The target is a MerR family DNA-binding transcriptional regulator from Alphaproteobacteria.

Target sequence: MTYTITDLATEFGVTPRALRFYEEKGMLAPERRGQARLYSKRDRARLKLILNGRDVGLTLYEIRTILDLYDGDAEGTARQYRHALGIFRRRMEAVKKLRDEAEAQLAKLETACRDFEGRLSPKAPKDDSVKPVGSKHKTRAA

Starting minibinder sequence: ETRLERAIREVRSLAEDFLASGELGEVGLLALFFLAAFDGTPEEKEALRAAAREIEEEILRRAREQ

Predicted starting complex, target first:
């Protein structure tokens, strides 16, 4: 059984442009019949692997490296599984560093926001920022 | 159909596709990638892990008997 570009795009919620991009990167290998691209069952399964890898933040290079590591093998070995897990662990550590950096940035922003809030608040929860400039000689914003 | 049941069904469907293409090494990637992407409780993730392992073992056994 083969799938058209529209079949896979509809099934997996991706654009035809994305499918052509994965082919260009050597990650999918549709057969050409005239002007049509015919994707195999293998291509369908690999596409899901690509999408799952992207969902967890792997780069396209990391995904392709894992797919190439297993491509053509009759069955995986413990060494191949360990290698793939190493790639995932390295990506996990990189994402943890980004999270820590983002949390540090957030903390700095929260401090800055408190400073600005303090300049706007006259030490009491009473808000005096509403003072209408009216034509009346006695006006005060609510 | 729960999100867990759908994930297990999808793992089986893709494992059959790899079996049909003779790409048995890639069957092991299904568990790795699906568990990585699955957003569920620890109990649901463990159930997915167990189901994916059973599917992988079944598929590899069938491949050896072909």
């Amino acid at each position: 059984m083969t799938y058209t570009i529209t079949d896979l795009a509809t099934e997996f919620g991706v654009t035809p442009r994305a499918l052509r991009f994965y082919e260009e990167k050597g990650m999918l290998a549709p057969e050409r019949r005239g002007q049509a691209r015919l994707y195999s069952k293998r291509d369908r399964a690999r596409l899901k692997l690509i999408l799952n890898g992207r969902d967890v933040g792997l780069t396209l290079y990391e995904i392709r490296t894992i797919l190439d590591l297993y491509d053509g093998d009759a069955e995986g070995t413990a060494r191949q599984y360990r290698h793939a897990l190493g790639i995932f662990r390295r990506r996990m550590e990189a994402v943890k560093k980004l999270r820590d950096e983002a949390e540090a940035q957030l903390a700095k922003l929260e401090t800055a926001c408190r400073d600005f809030e303090g300049r706007l608040s006259p030490k009491a929860p009473k808000d005096d920022s509403v003072k209408p400039v009216g034509s009346k000689h006695k006006t005060r914003a609510a | 159909e729960t999100r867990l049941e759908r994930a297990i069904r999808e793992v089986r469907s893709l494992a059959e596709d790899f079996l049909a293409s003779g790409e048995l090494g890639e069957v092991g990637l299904l568990a790795l990638f699906f568990l990585a992407a699955f957003d569920g409780t620890p109990e649901e993730k463990e159930a997915l892990r167990a189901a994916a392992r059973e599917i992988e073992e079944e598929i590899l056994r069938r491949a050896r008997e072909q």

All structures and binding outcomes here are computed predictions, and experiments might show something different.

Problem: Does the binder mutation D17→W improve predicted binding to the target?

Solution: No, the candidate is predicted to bind worse than the starting design, which remains the incumbent. D17, in the binder's first helix, rests against target K41 and forms a salt bridge with target R44. With tryptophan, the binder cannot be placed reliably. The likely cost is trading a complementary negative charge for a bulky neutral ring.

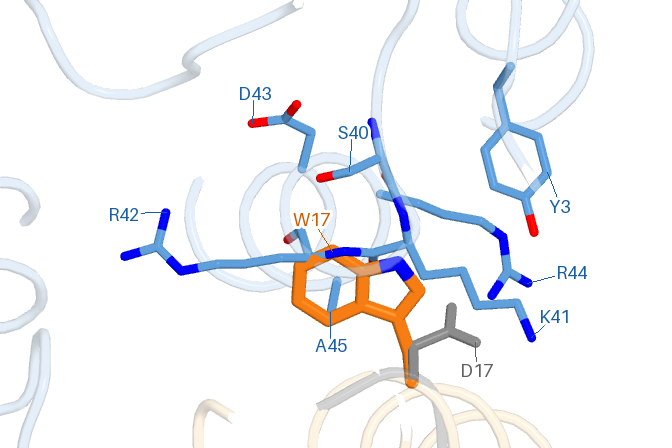
D17→W laid onto the incumbent's pose near target K41, R42 and R44, with the old side chain gray, the new one orange and target residues blue. These views use one predicted model apiece and draw its polar contacts as dashes; a bond that most other predictions lack is treated as absent in the text.

Problem: Is predicted binding tighter or looser after S13→E?

Solution: Neither, really, so the incumbent stays. In the first helix, binder S13 hydrogen-bonds to target R44, and glutamate turns this into a salt bridge. That arginine already pairs with binder D17, which may be why a second acid adds little.

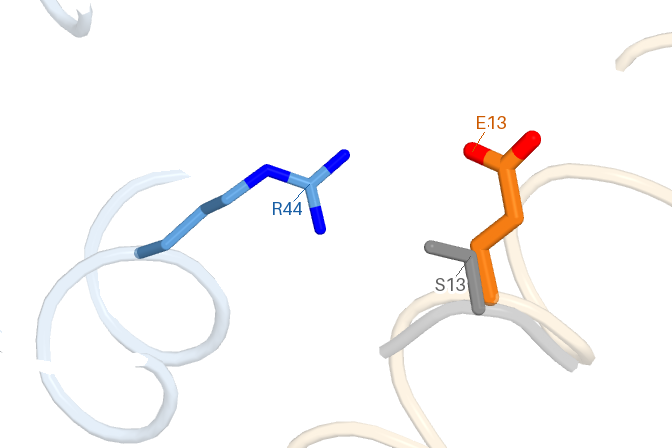
S13→E beside target R44.

Problem: How does L14→E affect the modelled bound state?

Solution: The bound state is destabilised, and leucine is kept. Binder L14 reaches from the first helix to target A45 and K48, whereas the candidate has no dependable pose. Although lysine ends in a positive charge, its stem is hydrocarbon. Together with alanine, it probably offers a nonpolar surface on which an acid is costly to bury.

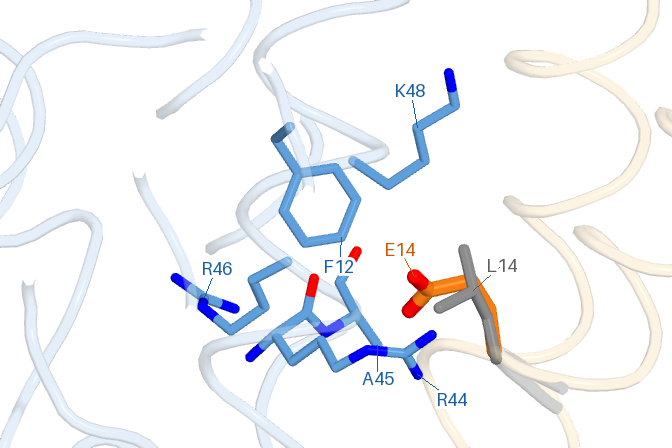
L14→E overlaid on the incumbent's pose, with target R44, A45 and K48.

Problem: Is L24→M expected to make the binder hold the target better?

Solution: No, predicted binding falls, and the mutation is dropped. Binder L24, at the start of the second helix, lies against target A74. Methionine is also nonpolar, but longer and more flexible, which may suit this spot less well. The candidate's placement is too uncertain to confirm that.

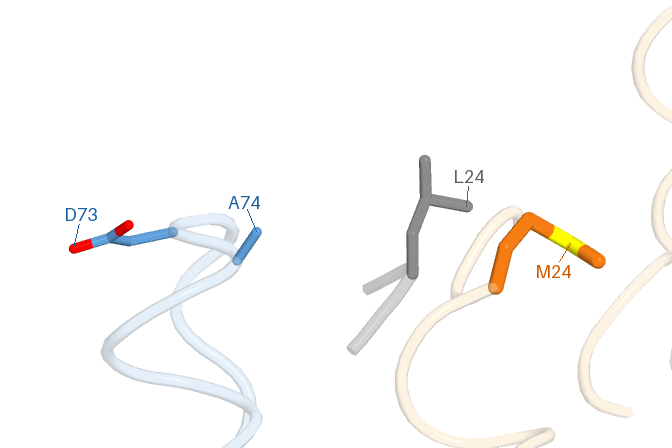
L24→M near target D73 and A74.

Problem: Tighter or looser binding in the model after L32→Y?

Solution: Looser, so leucine stays. Binder L32, in the second helix, makes a hydrophobic contact with target F88. Tyrosine could in principle pair with that ring, but no convincing bound arrangement emerges. Its greater bulk or its polar hydroxyl may be hard to accommodate.

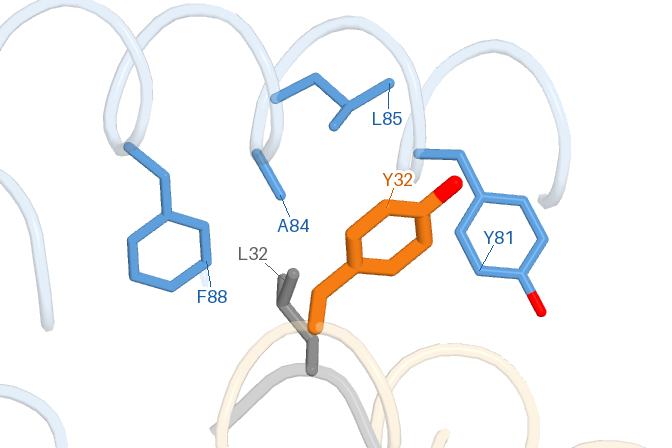
L32→Y among target Y81, A84, L85 and F88.

Problem: How would you characterise the impact of L29→I on the computed complex?

Solution: The complex is less stable, and the incumbent stands. From the second helix, binder L29 nestles among target L49, I66, L67 and Y70. The isoleucine candidate finds no clear binding position. The two side chains match in size, so shape is the likely issue: isoleucine branches closer to the backbone and is less suited to a helix.

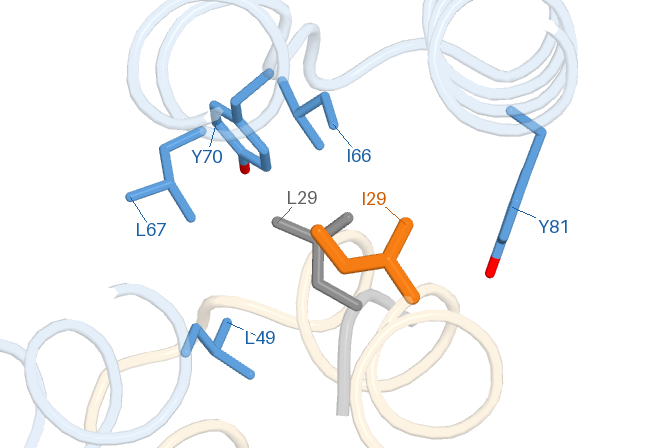
L29→I with target L49, I66, L67, Y70 and Y81.

Problem: Does L24→D raise the predicted affinity?

Solution: No, predicted affinity drops, and the candidate is set aside. The contact between binder L24 and target A74 is nonpolar, and with aspartate there is no trustworthy pose to compare. A carboxylate is presumably a poor partner for alanine, and nearby target D73 could repel it.

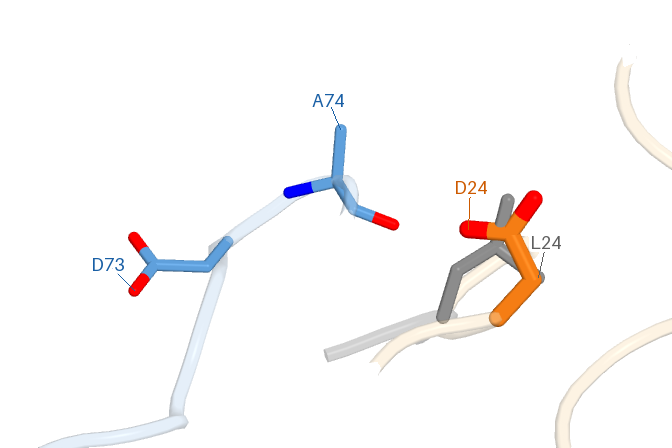
L24→D laid onto the incumbent's pose beside target D73 and A74.

Problem: Should we expect tighter or looser binding after G25→E?

Solution: Looser binding is predicted, so glycine is retained. Binder G25, early in the second helix, makes backbone-to-backbone hydrogen bonds with target D73 and A74. Glutamate leaves the docking unresolved. Such a close approach probably allows little room for a side chain, particularly an acidic one next to target D73.

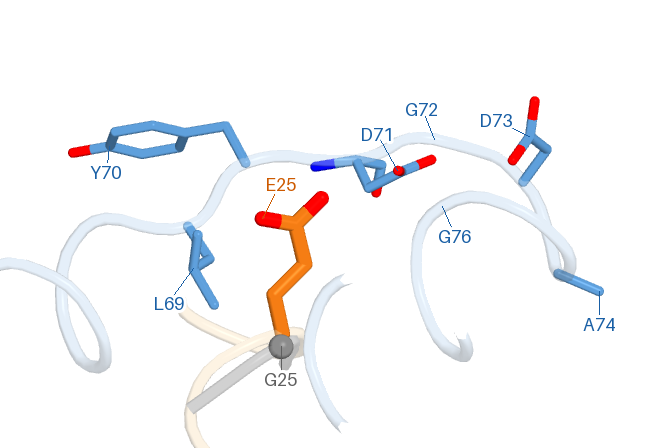
G25→E near target Y70, D71, D73 and A74.

Problem: What does S21→W do to the predicted bound state?

Solution: It destabilises it, and serine stays. Binder S21, late in the first helix, only grazes target R42. Tryptophan can stack against arginine, but this candidate yields no reliable complex. Losing so faint a contact hardly explains the result, so the large ring may simply not fit.

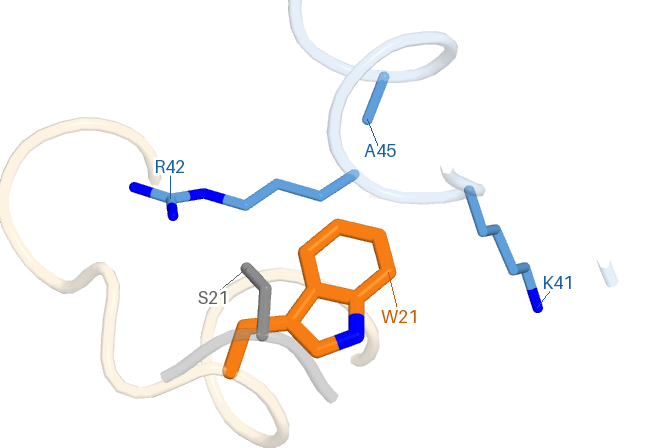
S21→W alongside target K41, R42 and A45.

Problem: Does E10→G help the binder bind in the model?

Solution: No, it is predicted to bind worse, and glutamate is kept. Binder E10, in the first helix, forms a salt bridge with target K48. Glycine cannot supply that charge, and the candidate's position on the target is uncertain. Its flexible backbone may also weaken the helix.

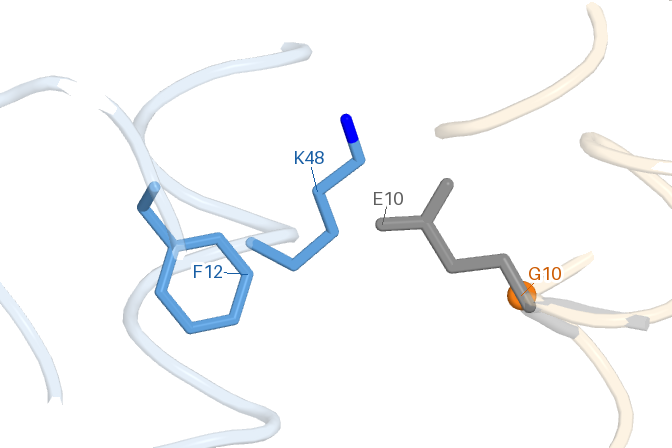
E10→G superimposed on the incumbent's pose, with target F12 and K48.

Problem: Is computed binding tighter or looser after S21→A?

Solution: It is about the same, and the mutation is not carried forward. Where serine just brushes target R42, alanine sits against it, and binder L29 adds a contact with target Y81. Taken with the tryptophan result, this suggests that small size matters more at position 21 than the hydroxyl does.

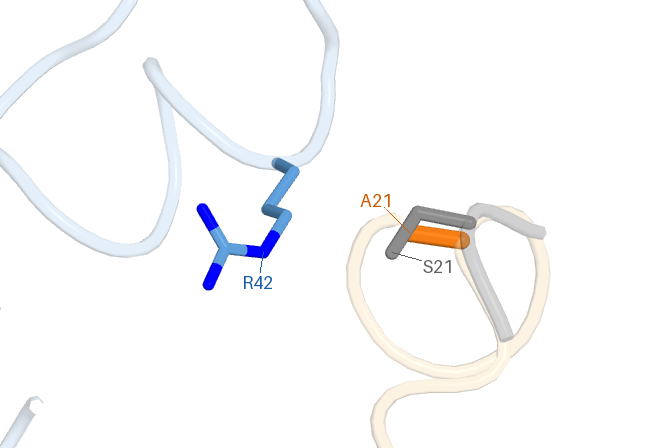
S21→A next to target R42.

Problem: How would you describe the effect of D17→L on the modelled complex?

Solution: The complex is destabilised, so aspartate remains. Leucine might preserve binder D17's packing against target K41, but it cannot form the salt bridge to target R44, and no well-defined pose results. Since leucine and tryptophan both fare worse despite their different sizes, the missing charge is the simplest shared explanation.

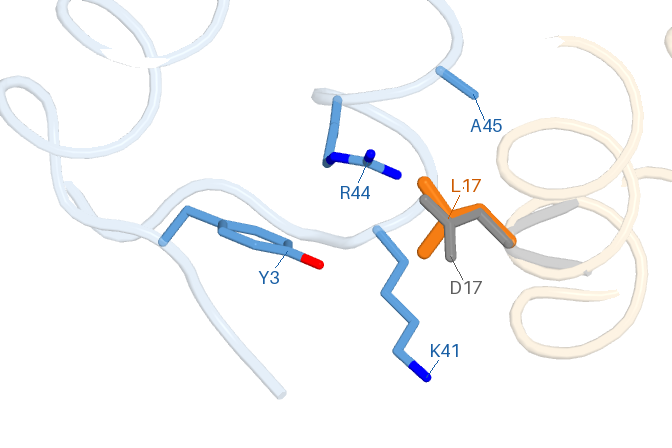
D17→L laid onto the incumbent's pose near target Y3, K41, R44 and A45.

Problem: Does E26→M improve predicted binding?

Solution: Yes, predicted binding rises greatly, and this candidate becomes the incumbent. Binder E26, in the second helix, forms salt bridges with target R42 and R46 and leans on target Y70. Methionine gives those up and meets target L67.

Its neighbours adjust too. The backbone of binder G25 gains a hydrogen bond to target Y81, binder L29 exchanges target L49 and I66 for Q80 and Y81, and binder F18 loses contact with target R46. A flexible nonpolar side chain plausibly lets the helix settle better on this largely hydrophobic surface. Salt bridges do not always repay the cost of taking a charge out of water.

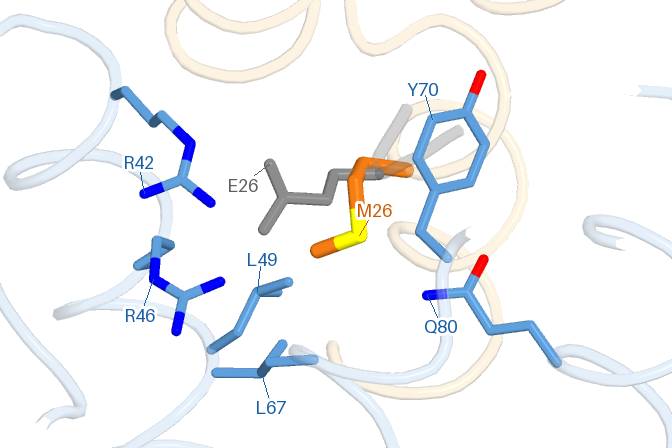
E26→M with target R42, R46, L67 and Y70.

Problem: Tighter or looser predicted binding after adding L14→K to the incumbent?

Solution: Far looser, so the incumbent keeps its leucine. Binder L14's packing against target A45 and K48 gives way to a complex with no settled arrangement. Both charges now fare poorly here, which points to a need for a nonpolar side chain. Lysine may also be repelled by target R44 and K48.

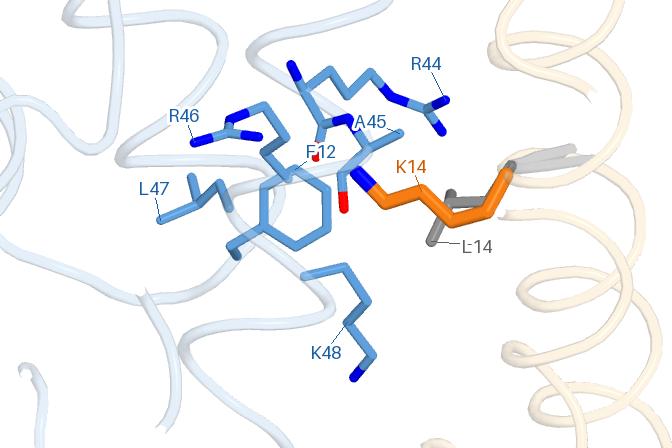
L14→K overlaid on the incumbent's pose near target R44, A45, R46 and K48.

Problem: What is the impact of F34→S on the computed bound state?

Solution: The bound state is stabilised, and the mutation joins E26→M in the incumbent. Binder F34, in the second helix, lies against target K48, while serine hydrogen-bonds to target N52. Along the first helix, binder E10, L14 and F18 gain packing with target K48, R44 and R46, respectively.

In exchange, binder G25 loses its hydrogen bond to target Y81, and binder L29 and L32 part from target Q80 and F88. Removing the ring may let the first helix sit closer while giving the asparagine a polar partner, though these effects cannot be separated.

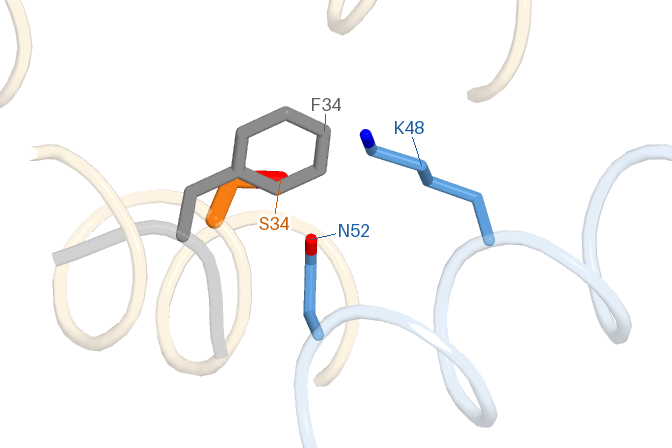
F34→S beside target K48 and N52.

Problem: Is L24→A predicted to make the incumbent bind better?

Solution: Yes, predicted binding goes up, and the mutation is carried forward. In this background binder L24 only skims target Y70, as does alanine, so direct contacts do not explain the gain. Next door, however, binder loop residue E23 gains a salt bridge with target R46. A small neutral side chain may give the loop room to adjust. That fits the poorer results with long methionine and charged aspartate, although those come from the starting background.

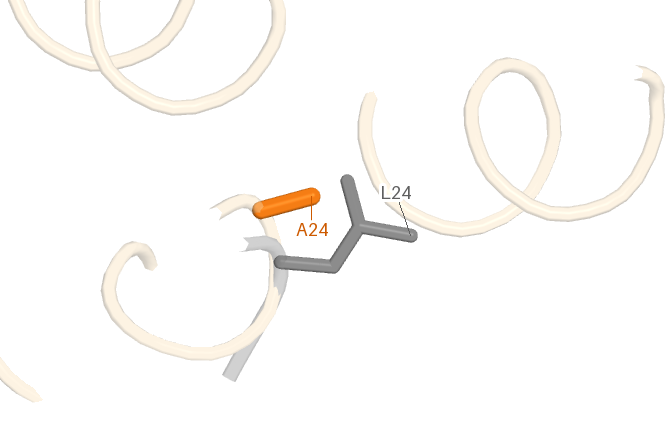
L24→A, with no target residue close enough to be drawn.

Problem: Is modelled binding tighter or looser after G28→F?

Solution: Far looser, and glycine stays. Binder G28, in the second helix, scarcely reaches target Y81, while phenylalanine presses against target Y70 and Y81. Binder L30 gains a contact with target L49, but binder L29 loses its own with target Y81. The ring may act as a wedge, making contacts at the expense of the helix's overall fit.

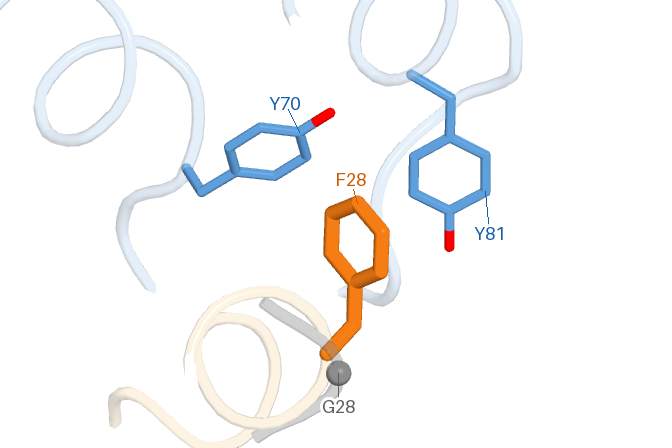
G28→F with target Y70 and Y81.

The best design overall carries E26→M, F34→S and L24→A, and is predicted to bind far better than the start, with a confidently modelled interface.

Final sequence: ETRLERAIREVRSLAEDFLASGEAGMVGLLALFSLAAFDGTPEEKEALRAAAREIEEEILRRAREQ

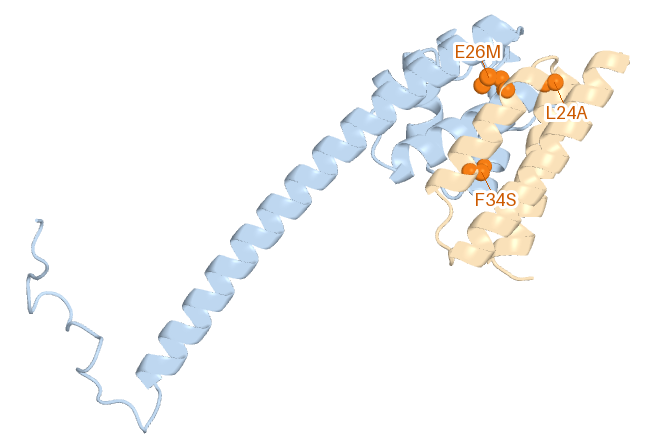
The whole final complex, with the target pale blue, the binder pale orange and the side chains from L24→A, E26→M and F34→S as orange spheres.

Against this target, the predictions favor a nonpolar centre edged with well-placed acids. Binder L14 and F18 cover the surface around target A45, while binder L29 and F33 share target L49 and I66, with F33 also reaching target F88. In the final complex, binder M26 rests on target Y70 and binder L32 on target Y81. Leucine is preferred to the alternatives tried at binder positions 14, 29 and 32, and methionine is strongly preferred to glutamate at 26.

Around that centre, binder E10 pairs with target K48, binder D17 with target R44, and binder E23 with target R42 and R46. Either serine or glutamate serves at binder position 13. Elsewhere on the binder, the predictions favor small residues: serine or alanine at 21, alanine at 24, glycine at 25 and 28, and serine at 34, where it can hydrogen-bond to target N52.

The changes they disfavor in the binder are removing the acids at 10 or 17, putting charge at 14, placing an acid at 24 or 25, lengthening the side chain at 24, and introducing aromatic bulk at 21, 28 or 32.